# Mutating a nanobody against an IS110 family transposase

The target, an IS110 family transposase from a Nitrososphaeria archaeon (possibly a single domain of it): MRPLLMKEEMLYKNLQRIQNSSIVGVDVGSGVKILEKIIDDVRKEVIDRAIKMIPGSTNTAKYLGLDTDDINGLTGLAGLLVHNKSASYRKSIKYLGLYKAKDRDAWKIKKYSSKAQRHLTMLTNAILRKNGETSALRYRDLRKILKVVIEARKQMALAGGLGYKPW

The starting nanobody: QVQLQESGGGLVQAGGSLRLSCAASGSNFSIYNMGWYRQAPGKLRELVAAITTSGSTFYADSVKGRFTISRDNAKNTVYLQMNSLKAEDTAVYYCNAHQIRGLTLQQYWGQGTQVTVSS

This is the structural model for those sequences.
């Protein structure tokens, strides 16, 4: 899973570089469309492997209301589940660097995963789009969706007879 | 905002069948994912079956092939058909409605209906 997620991130960063440095009058549209298709194909492979390798991932997506064709939302969920395996909301907040202002001192002591935060951002954006809402995301928005994901994982693990997953 | 009322529980012999109903009132039923949960004495409440707004279904491994969830949006009702009942299915069964709105999980629960499976 992790090497495939790294490939997806690399391709996406390359897409952003091309789009940010486009020169007026140069046709980059065909190259951008090809790269977007390659990114989508890699994301579909991420999703397919998550279904096979992460118990309850499909049912977690259903609980969140993600459509089966929401490639960006499903990739965000898959990447989040790969990087953040904790069932603890507080441990996950620390791992993702999503501290509230009142907890700032604890935040300054700990490292966080920007990769996991990127995937939670992708997932949160997909849920906003499904609800017909667009806005700049704040850490409180990411924390709200993280809480729902953790609850969904707990329910899916209990329903599958797996019990509460150890940390 | 949403009120849920379960019915159809009771005493049934092992191998028998029972159909639970959950009527929703107070809000548009069609926007909620619906589910059935159960809780036996001394155990945690567990998800048994769920059905999304689009009709996609999920079942716990312990009930696959025996239980069927369905919904009728025109009647604001979700059903759980329970066949080949076993003593281990004895529990209080709760109806659940949920959605994500404003990035927050909204859930509503019924009062529960007792299902008892005797040998």
């Amino acid at each position: 899973m992790r090497p495939l997620l790294m490939k997806e991130e690399m391709l996406y960063k390359n897409l952003q570089r091309i789009q940010n440095s486009s020169i007026v009058g140069v046709d980059v549209g065909s190259g951008v469309k090809i790269l977007e298709k390659i990114i989508d194909d890699v994301r579909k492979e991420v999703i397919d492997r998550a279904i096979k390798m992460i118990p309850g991932s499909t049912n977690t997506a259903k609980y969140l209301g993600l459509d089966t064709d929401d490639i960006n939302g499903l990739t965000g969920l898959a990447g989040l589940l790969v990087h953040n395996k904790s069932a603890s909301y507080r441990k996950s907040i620390k791992y993702l660097g999503l501290y509230k202002a009142k907890d700032r001192d604890a935040w300054k002591i700990k490292k966080y995963s920007s990769k996991a935060q990127r995937h939670l951002t992708m997932l949160t954006n997909a849920i906003l789009r499904k609800n017909g809402e667009t806005s700049a995301l704040r850490y409180r928005d990411l924390r709200k969706i993280l809480k729902v994901v953790i609850e969904a994982r707990k329910q899916m693990a209990l329903a599958g007879g797996l019990g509460y997953k150890p940390w | 905002q949403v009120q849920l009322q379960e019915s159809g529980g009771g005493l049934v012999q092992a191998g028998g069948s029972l159909r639970l109903s959950c009527a929703a009132s107070g809000s548009n039923f069609s926007i909620y994912n619906m589910g059935w949960y159960r809780q036996a004495p001394g155990k945690l409440r567990e998800l048994v079956a769920a059905i999304t707004t689009s009709g996609s279904t999920f079942y716990a491994d312990s009930v696959k092939g025996r239980f069927t969830i369905s919904r009728d949006n025109a009647k604001n009702t979700v059903y759980l058909q329970m066949n080949s009942l076993k003593a281990e299915d004895t529990a209080v069964y709760y109806c659940n409605a949920h959605q994500i709105r404003g990035l927050t999980l909204q859930q509503y629960w019924g009062q529960g209906t007792q299902v008892t499976v005797s040998s």

All structures and binding effects described here were computed, and none was measured. Residues are numbered sequentially along each chain, not by an antibody scheme.

The site was mostly helical. The binder's CDR2 lay against target Asn59, Lys62, Met156 and Ala159. Its CDR3 reached target Tyr63, Asn131 and a largely hydrophobic surface including Leu64, Leu128, Ile145 and Val148. Each design was made from the best one so far, called the parent, and compared with it.

## Design 1: Ile31Thr

Binder Ile31, in CDR1, had no steady contact with the target. Ile31Thr was expected to improve binding, and this design became the parent. The threonine made no lasting contact either, so the contacts did not explain the gain.

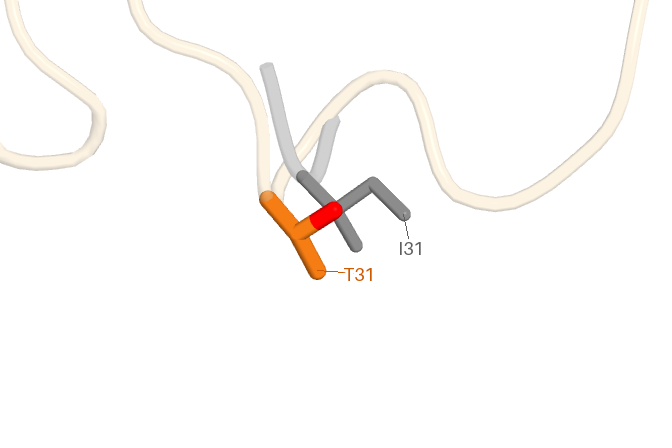
Ile31Thr, with no target residue near enough to draw; close-ups show the old side chain in gray, the new in orange and target residues in blue. The close-ups each come from a single predicted structure, whose polar contacts are dashed; the discussion ignores those that don't recur across predictions.

## Design 2: Ser56Arg

Binder Ser56, in CDR2, rested against target Lys62. For predicted binding, Ser56Arg was strongly detrimental. No reliable pose emerged, possibly because a long, positive side chain crowded and repelled the lysine.

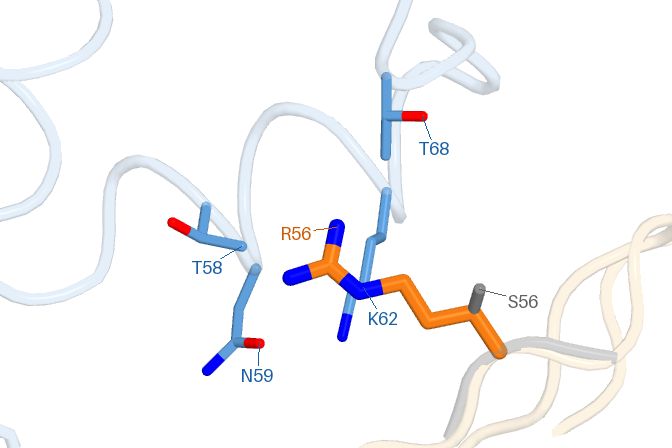
Ser56Arg overlaid on the parent's pose, with target Thr58, Asn59, Lys62 and Thr68.

## Design 3: His98Asp

Binder His98, in CDR3, packed against target Tyr63 and hydrogen-bonded to its backbone. His98Asp was expected to lower affinity sharply, and the binder could not be placed with confidence. Aspartate has no ring and normally cannot donate a hydrogen bond, so it probably replaced neither interaction.

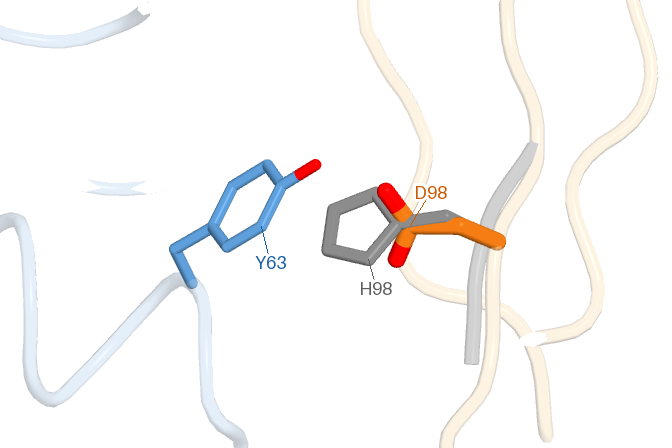
His98Asp overlaid on the parent's pose, with target Tyr63.

## Design 4: Arg101Leu

Binder Arg101, in CDR3, only grazed target Asn131 and Glu133. Arg101Leu came back with a large predicted drop in affinity and no dependable pose. Such light contacts hardly explained this, though leucine may have suited these polar neighbors poorly and removed an attraction to the glutamate.

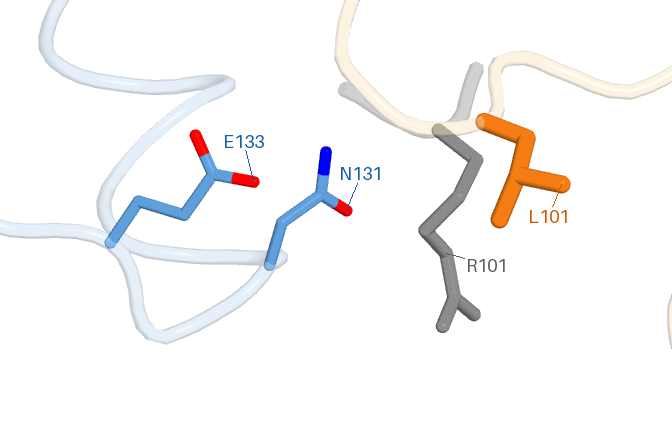
Arg101Leu, with target Asn131 and Glu133.

## Design 5: Phe58Ile

Binder Phe58, in CDR2, lay against target Asn59, Met156 and Ala159. The prediction for Phe58Ile read as a probable gain in affinity, and it was carried forward. Isoleucine kept Asn59 and met Lys62 in place of Met156 and Ala159, while binder framework residue Asp61 gained contact with target Gly160. The smaller side chain may have let this face of the nanobody settle closer.

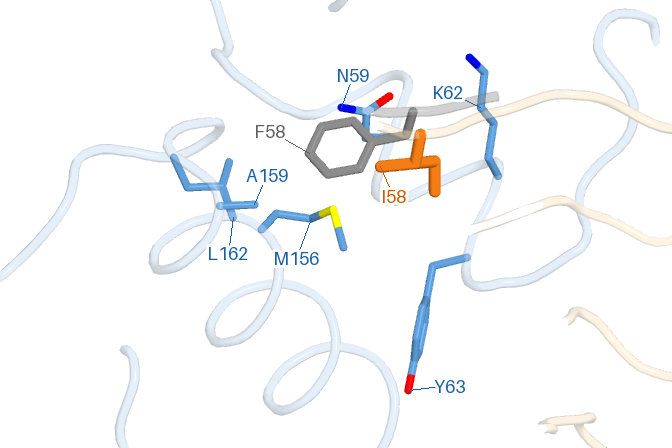
Phe58Ile, with target Asn59, Lys62, Tyr63, Met156, Ala159 and Leu162.

## Design 6: Leu103Ile

Binder Leu103, in CDR3, nestled among target Thr124, Leu128, Asp141, Lys144 and Ile145. Versus the parent, Leu103Ile was predicted to be a much weaker binder. Isoleucine lost Thr124, and binder Ile100 lost a contact with target Ile127. The backbone hydrogen bond of binder Gly102 switched from target Glu133 to Asn131, and binder Tyr37 picked up target Gln155. Branching nearer the backbone probably shortened the reach into the pocket and shifted the loop.

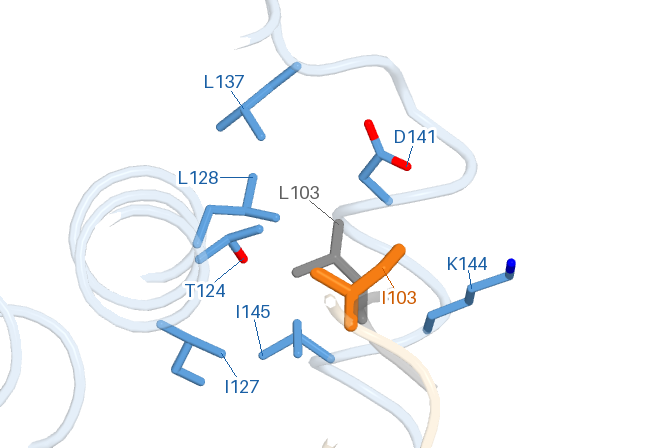
Leu103Ile, with target Thr124, Ile127, Leu128, Leu137, Asp141, Lys144 and Ile145.

## Design 7: Ser56Asp

Binder Ser56 still sat against target Lys62. Ser56Asp was expected to leave binding about as it was, so the parent stayed. Aspartate kept that contact without forming a salt bridge, and binder Tyr37 met target Gln155. Set beside arginine, this suggested that the position tolerated a short or negative side chain without rewarding the charge.

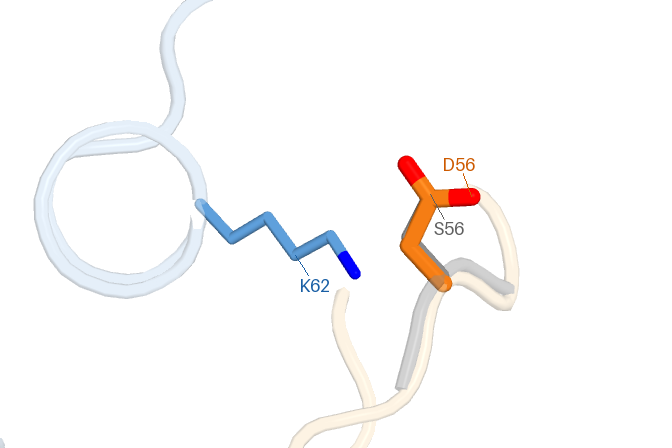
Ser56Asp, with target Lys62.

## Design 8: Ile100Leu

Binder Ile100, in CDR3, packed against target Leu64, Ile127 and Val148, and its backbone hydrogen-bonded to Asn131. In the modelled complex, Ile100Leu was highly detrimental to binding. Leucine kept Ile127 and Val148 but lost Leu64 and the hydrogen bond, and binder Gly102 lost its bond to target Glu133. The two isomers are equally large, so shape was the likely cause.

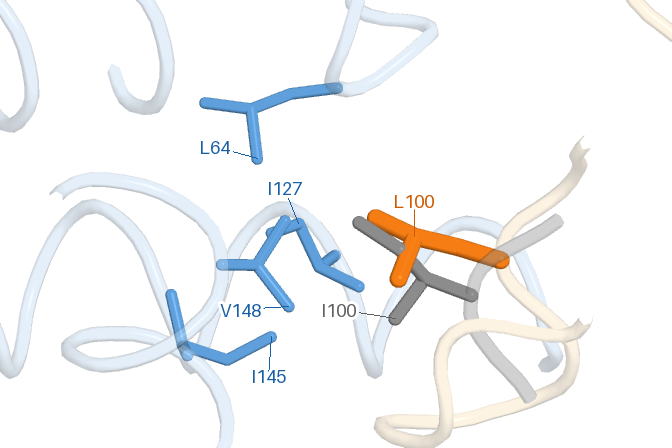
Ile100Leu, with target Leu64, Ile127, Ile145 and Val148.

## Design 9: Leu103Glu

Binder Leu103 filled the pocket lined by target Leu128 and Ile145, beside Asp141 and Lys144. Leu103Glu was expected to reduce affinity greatly, and it yielded no trustworthy pose. Burying a carboxylate near hydrophobic residues and an aspartate probably cost more than the lysine could repay.

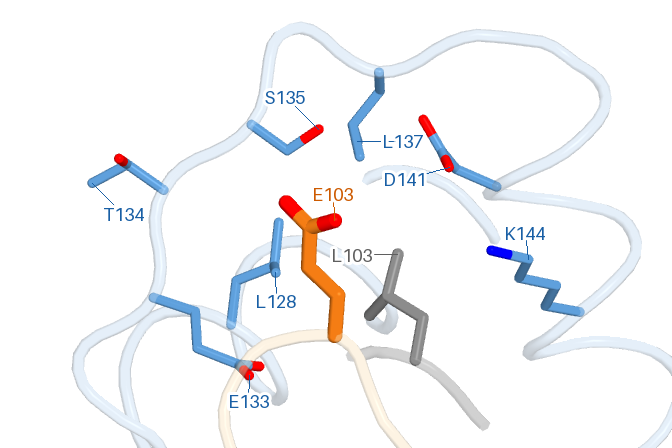
Leu103Glu overlaid on the parent's pose, with target Leu128, Glu133, Thr134, Ser135, Leu137, Asp141 and Lys144.

## Design 10: Ile100Thr

Binder Ile100 spanned target Leu64, Ile127 and Val148. Ile100Thr registered a steep fall in computed affinity, and its placement was uncertain. Threonine branches like isoleucine but is shorter and polar, so branching alone seemed insufficient on this hydrophobic patch.

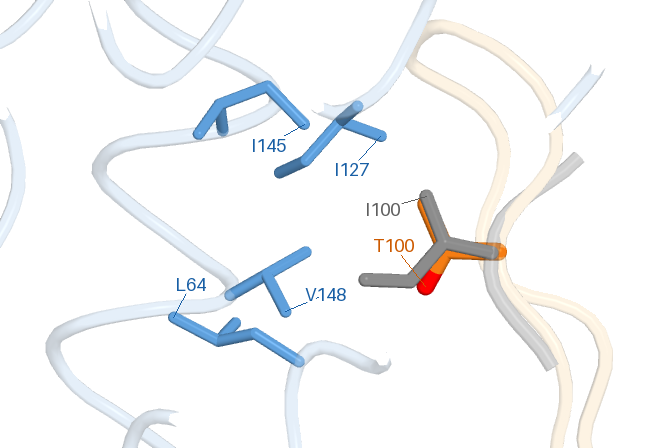
Ile100Thr overlaid on the parent's pose, with target Leu64, Ile127, Ile145 and Val148.

## Design 11: Asn33Ile

Binder Asn33, in CDR1, brushed target Lys62 and Tyr63. The modelling pointed to a probable affinity gain for Asn33Ile, which became the new parent. Isoleucine touched the same residues and Gly65, all lightly. A nonpolar group may have better suited the tyrosine ring and the lysine's hydrocarbon stem, but the contacts offered little evidence.

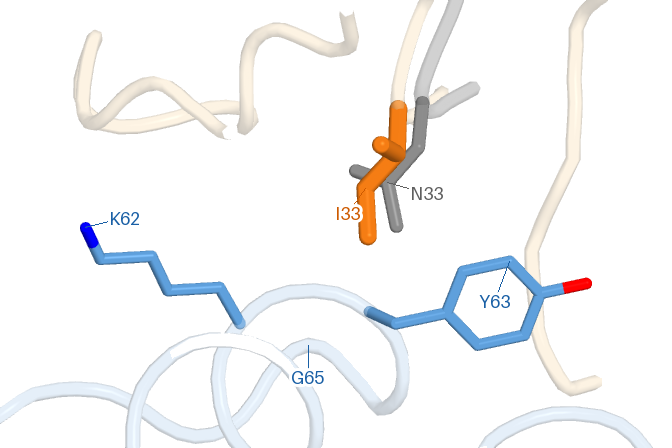
Asn33Ile, with target Lys62, Tyr63 and Gly65.

## Design 12: Gly102His

Binder Gly102, in CDR3, hydrogen-bonded through its backbone to target Glu133. Against the parent, Gly102His was predicted to bind about equally well, and it was not kept. Histidine preserved that bond and added a side-chain bond to the same glutamate. Hydrogen bonds that compete with water often bring little net benefit, which may have applied here.

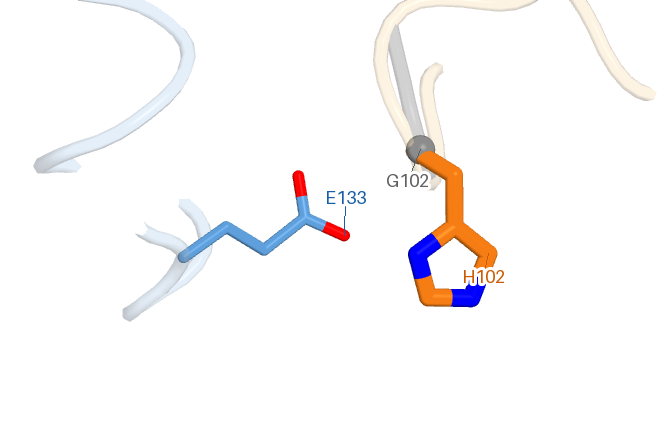
Gly102His, with target Glu133.

## Design 13: Ile100Ala

Binder Ile100 covered target Leu64, Ile127 and Val148, with its backbone bonded to Asn131. Ile100Ala was expected to weaken binding severely, and no convincing pose was found. A lone methyl group presumably left the patch unfilled. Together with leucine and threonine, this suggested a need for both isoleucine's nonpolar bulk and its shape.

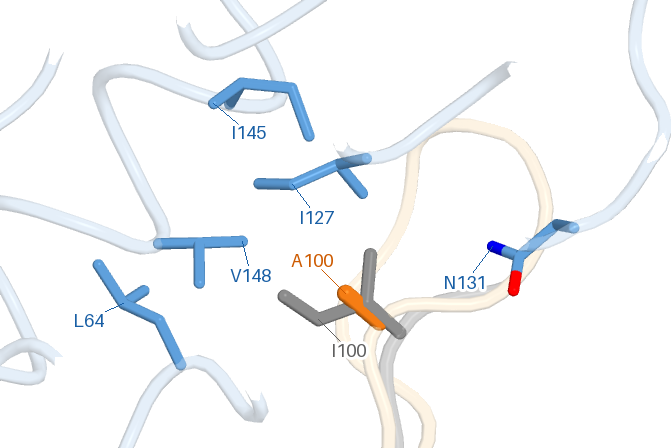
Ile100Ala, with target Leu64, Ile127, Asn131, Ile145 and Val148.

## Design 14: Thr52Arg

Binder Thr52, in CDR2, pressed against target Lys62. As far as predicted binding went, Thr52Arg was very harmful, leaving no well-defined pose. As at position 56, arginine probably brought too much bulk and a like charge to the lysine.

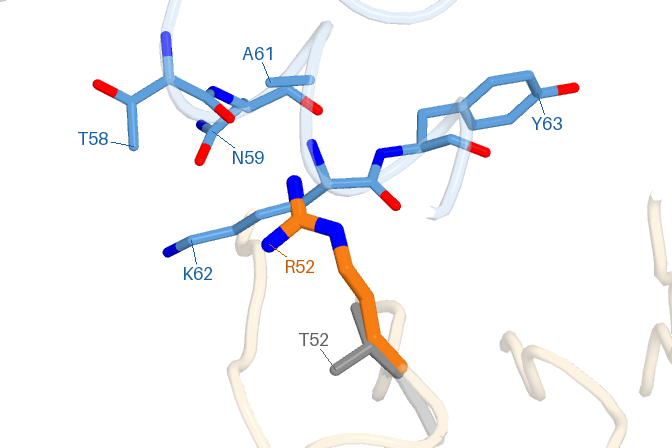
Thr52Arg overlaid on the parent's pose, with target Thr58, Asn59, Ala61, Lys62 and Tyr63.

## Design 15: Thr57Val

Binder Thr57, in CDR2, made a backbone hydrogen bond to target Lys62. Thr57Val was expected to leave affinity essentially intact, and the parent was retained. The similarly shaped valine made the same bond, suggesting that the threonine hydroxyl contributed little.

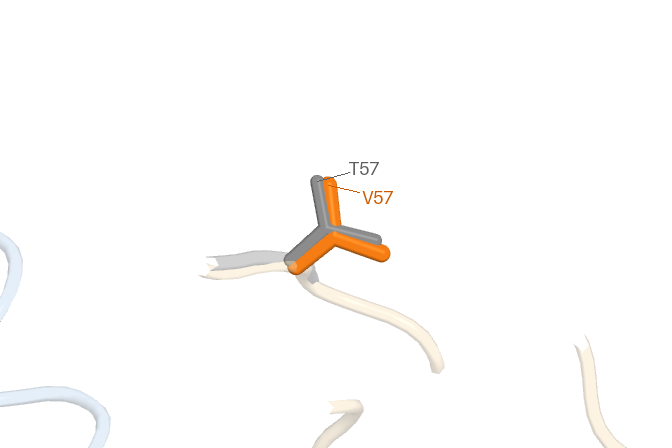
Thr57Val, with no target residue near enough to draw.

## Design 16: Thr104Glu

Binder Thr104, in CDR3, leaned on target Lys144. Predicted affinity came out roughly flat for Thr104Glu, which was not carried forward. Glutamate kept the packing and added a salt bridge to the lysine. The cost of shedding water and ordering flexible side chains may have offset the attraction.

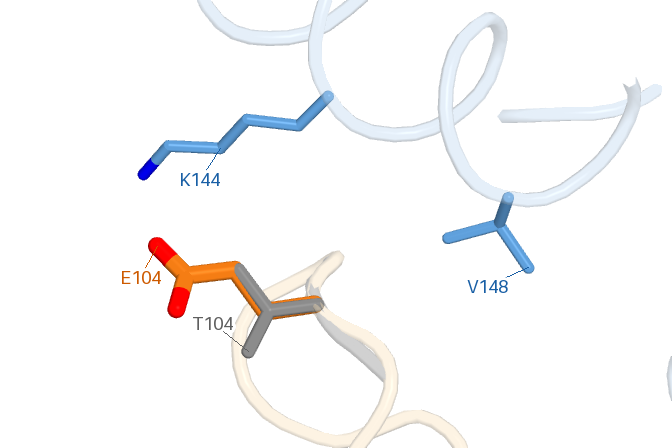
Thr104Glu, with target Lys144 and Val148.

## Design 17: Tyr59Asp

Binder Tyr59, in CDR2, skimmed target Asn59. Tyr59Asp probably made no real difference to computed affinity, and the parent stood. Aspartate had no persistent target contact, so the tyrosine's light touch appeared dispensable.

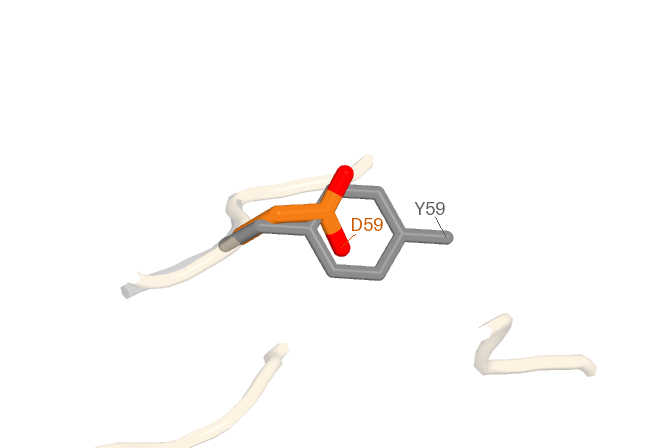
Tyr59Asp, with no target residue near enough to draw.

## The best design

The best design was Ile31Thr/Asn33Ile/Phe58Ile, reached in design 11: QVQLQESGGGLVQAGGSLRLSCAASGSNFSTYIMGWYRQAPGKLRELVAAITTSGSTIYADSVKGRFTISRDNAKNTVYLQMNSLKAEDTAVYYCNAHQIRGLTLQQYWGQGTQVTVSS

It was predicted to bind far better than the starting nanobody, with a confidently modelled interface. In this complex, binder Ile58 also packed against target Tyr63, and binder Arg101 hydrogen-bonded to target Asn131. Binder Asp61 formed a hydrogen bond with target Ala159, backbone to backbone.

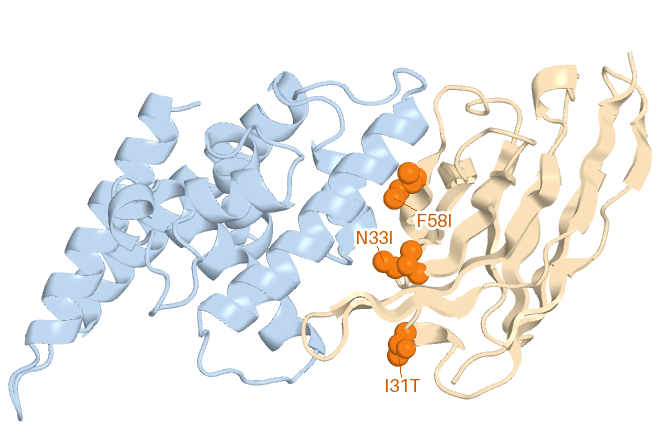
The whole final complex, with the target in pale blue, the binder in pale orange and the side chains that differ from the start as orange spheres.

## What this target wants from a binder

The predictions favored a closely fitted CDR3. That meant isoleucine at binder position 100, against target Leu64, Ile127 and Val148, and leucine at 103, in the pocket around target Leu128 and Ile145. Even exchanging these isomers was costly, as was every smaller or more polar replacement tried. The predictions also favored keeping binder His98 against target Tyr63, and binder Arg101 near target Asn131 and Glu133.

Around target Lys62 and Tyr63, they favored compact side chains at binder positions 52 and 56, and isoleucine at 33 and 58. Threonine at binder position 31 helped for no visible reason. Binder positions 57, 59, 102 and 104 tolerated the mutations tried, but an added hydrogen bond or salt bridge brought no clear predicted gain. The changes to avoid, by these calculations, were arginine beside target Lys62, acidic residues at binder positions 98 and 103, leucine at 101, and reshaping the side chains at 100 and 103.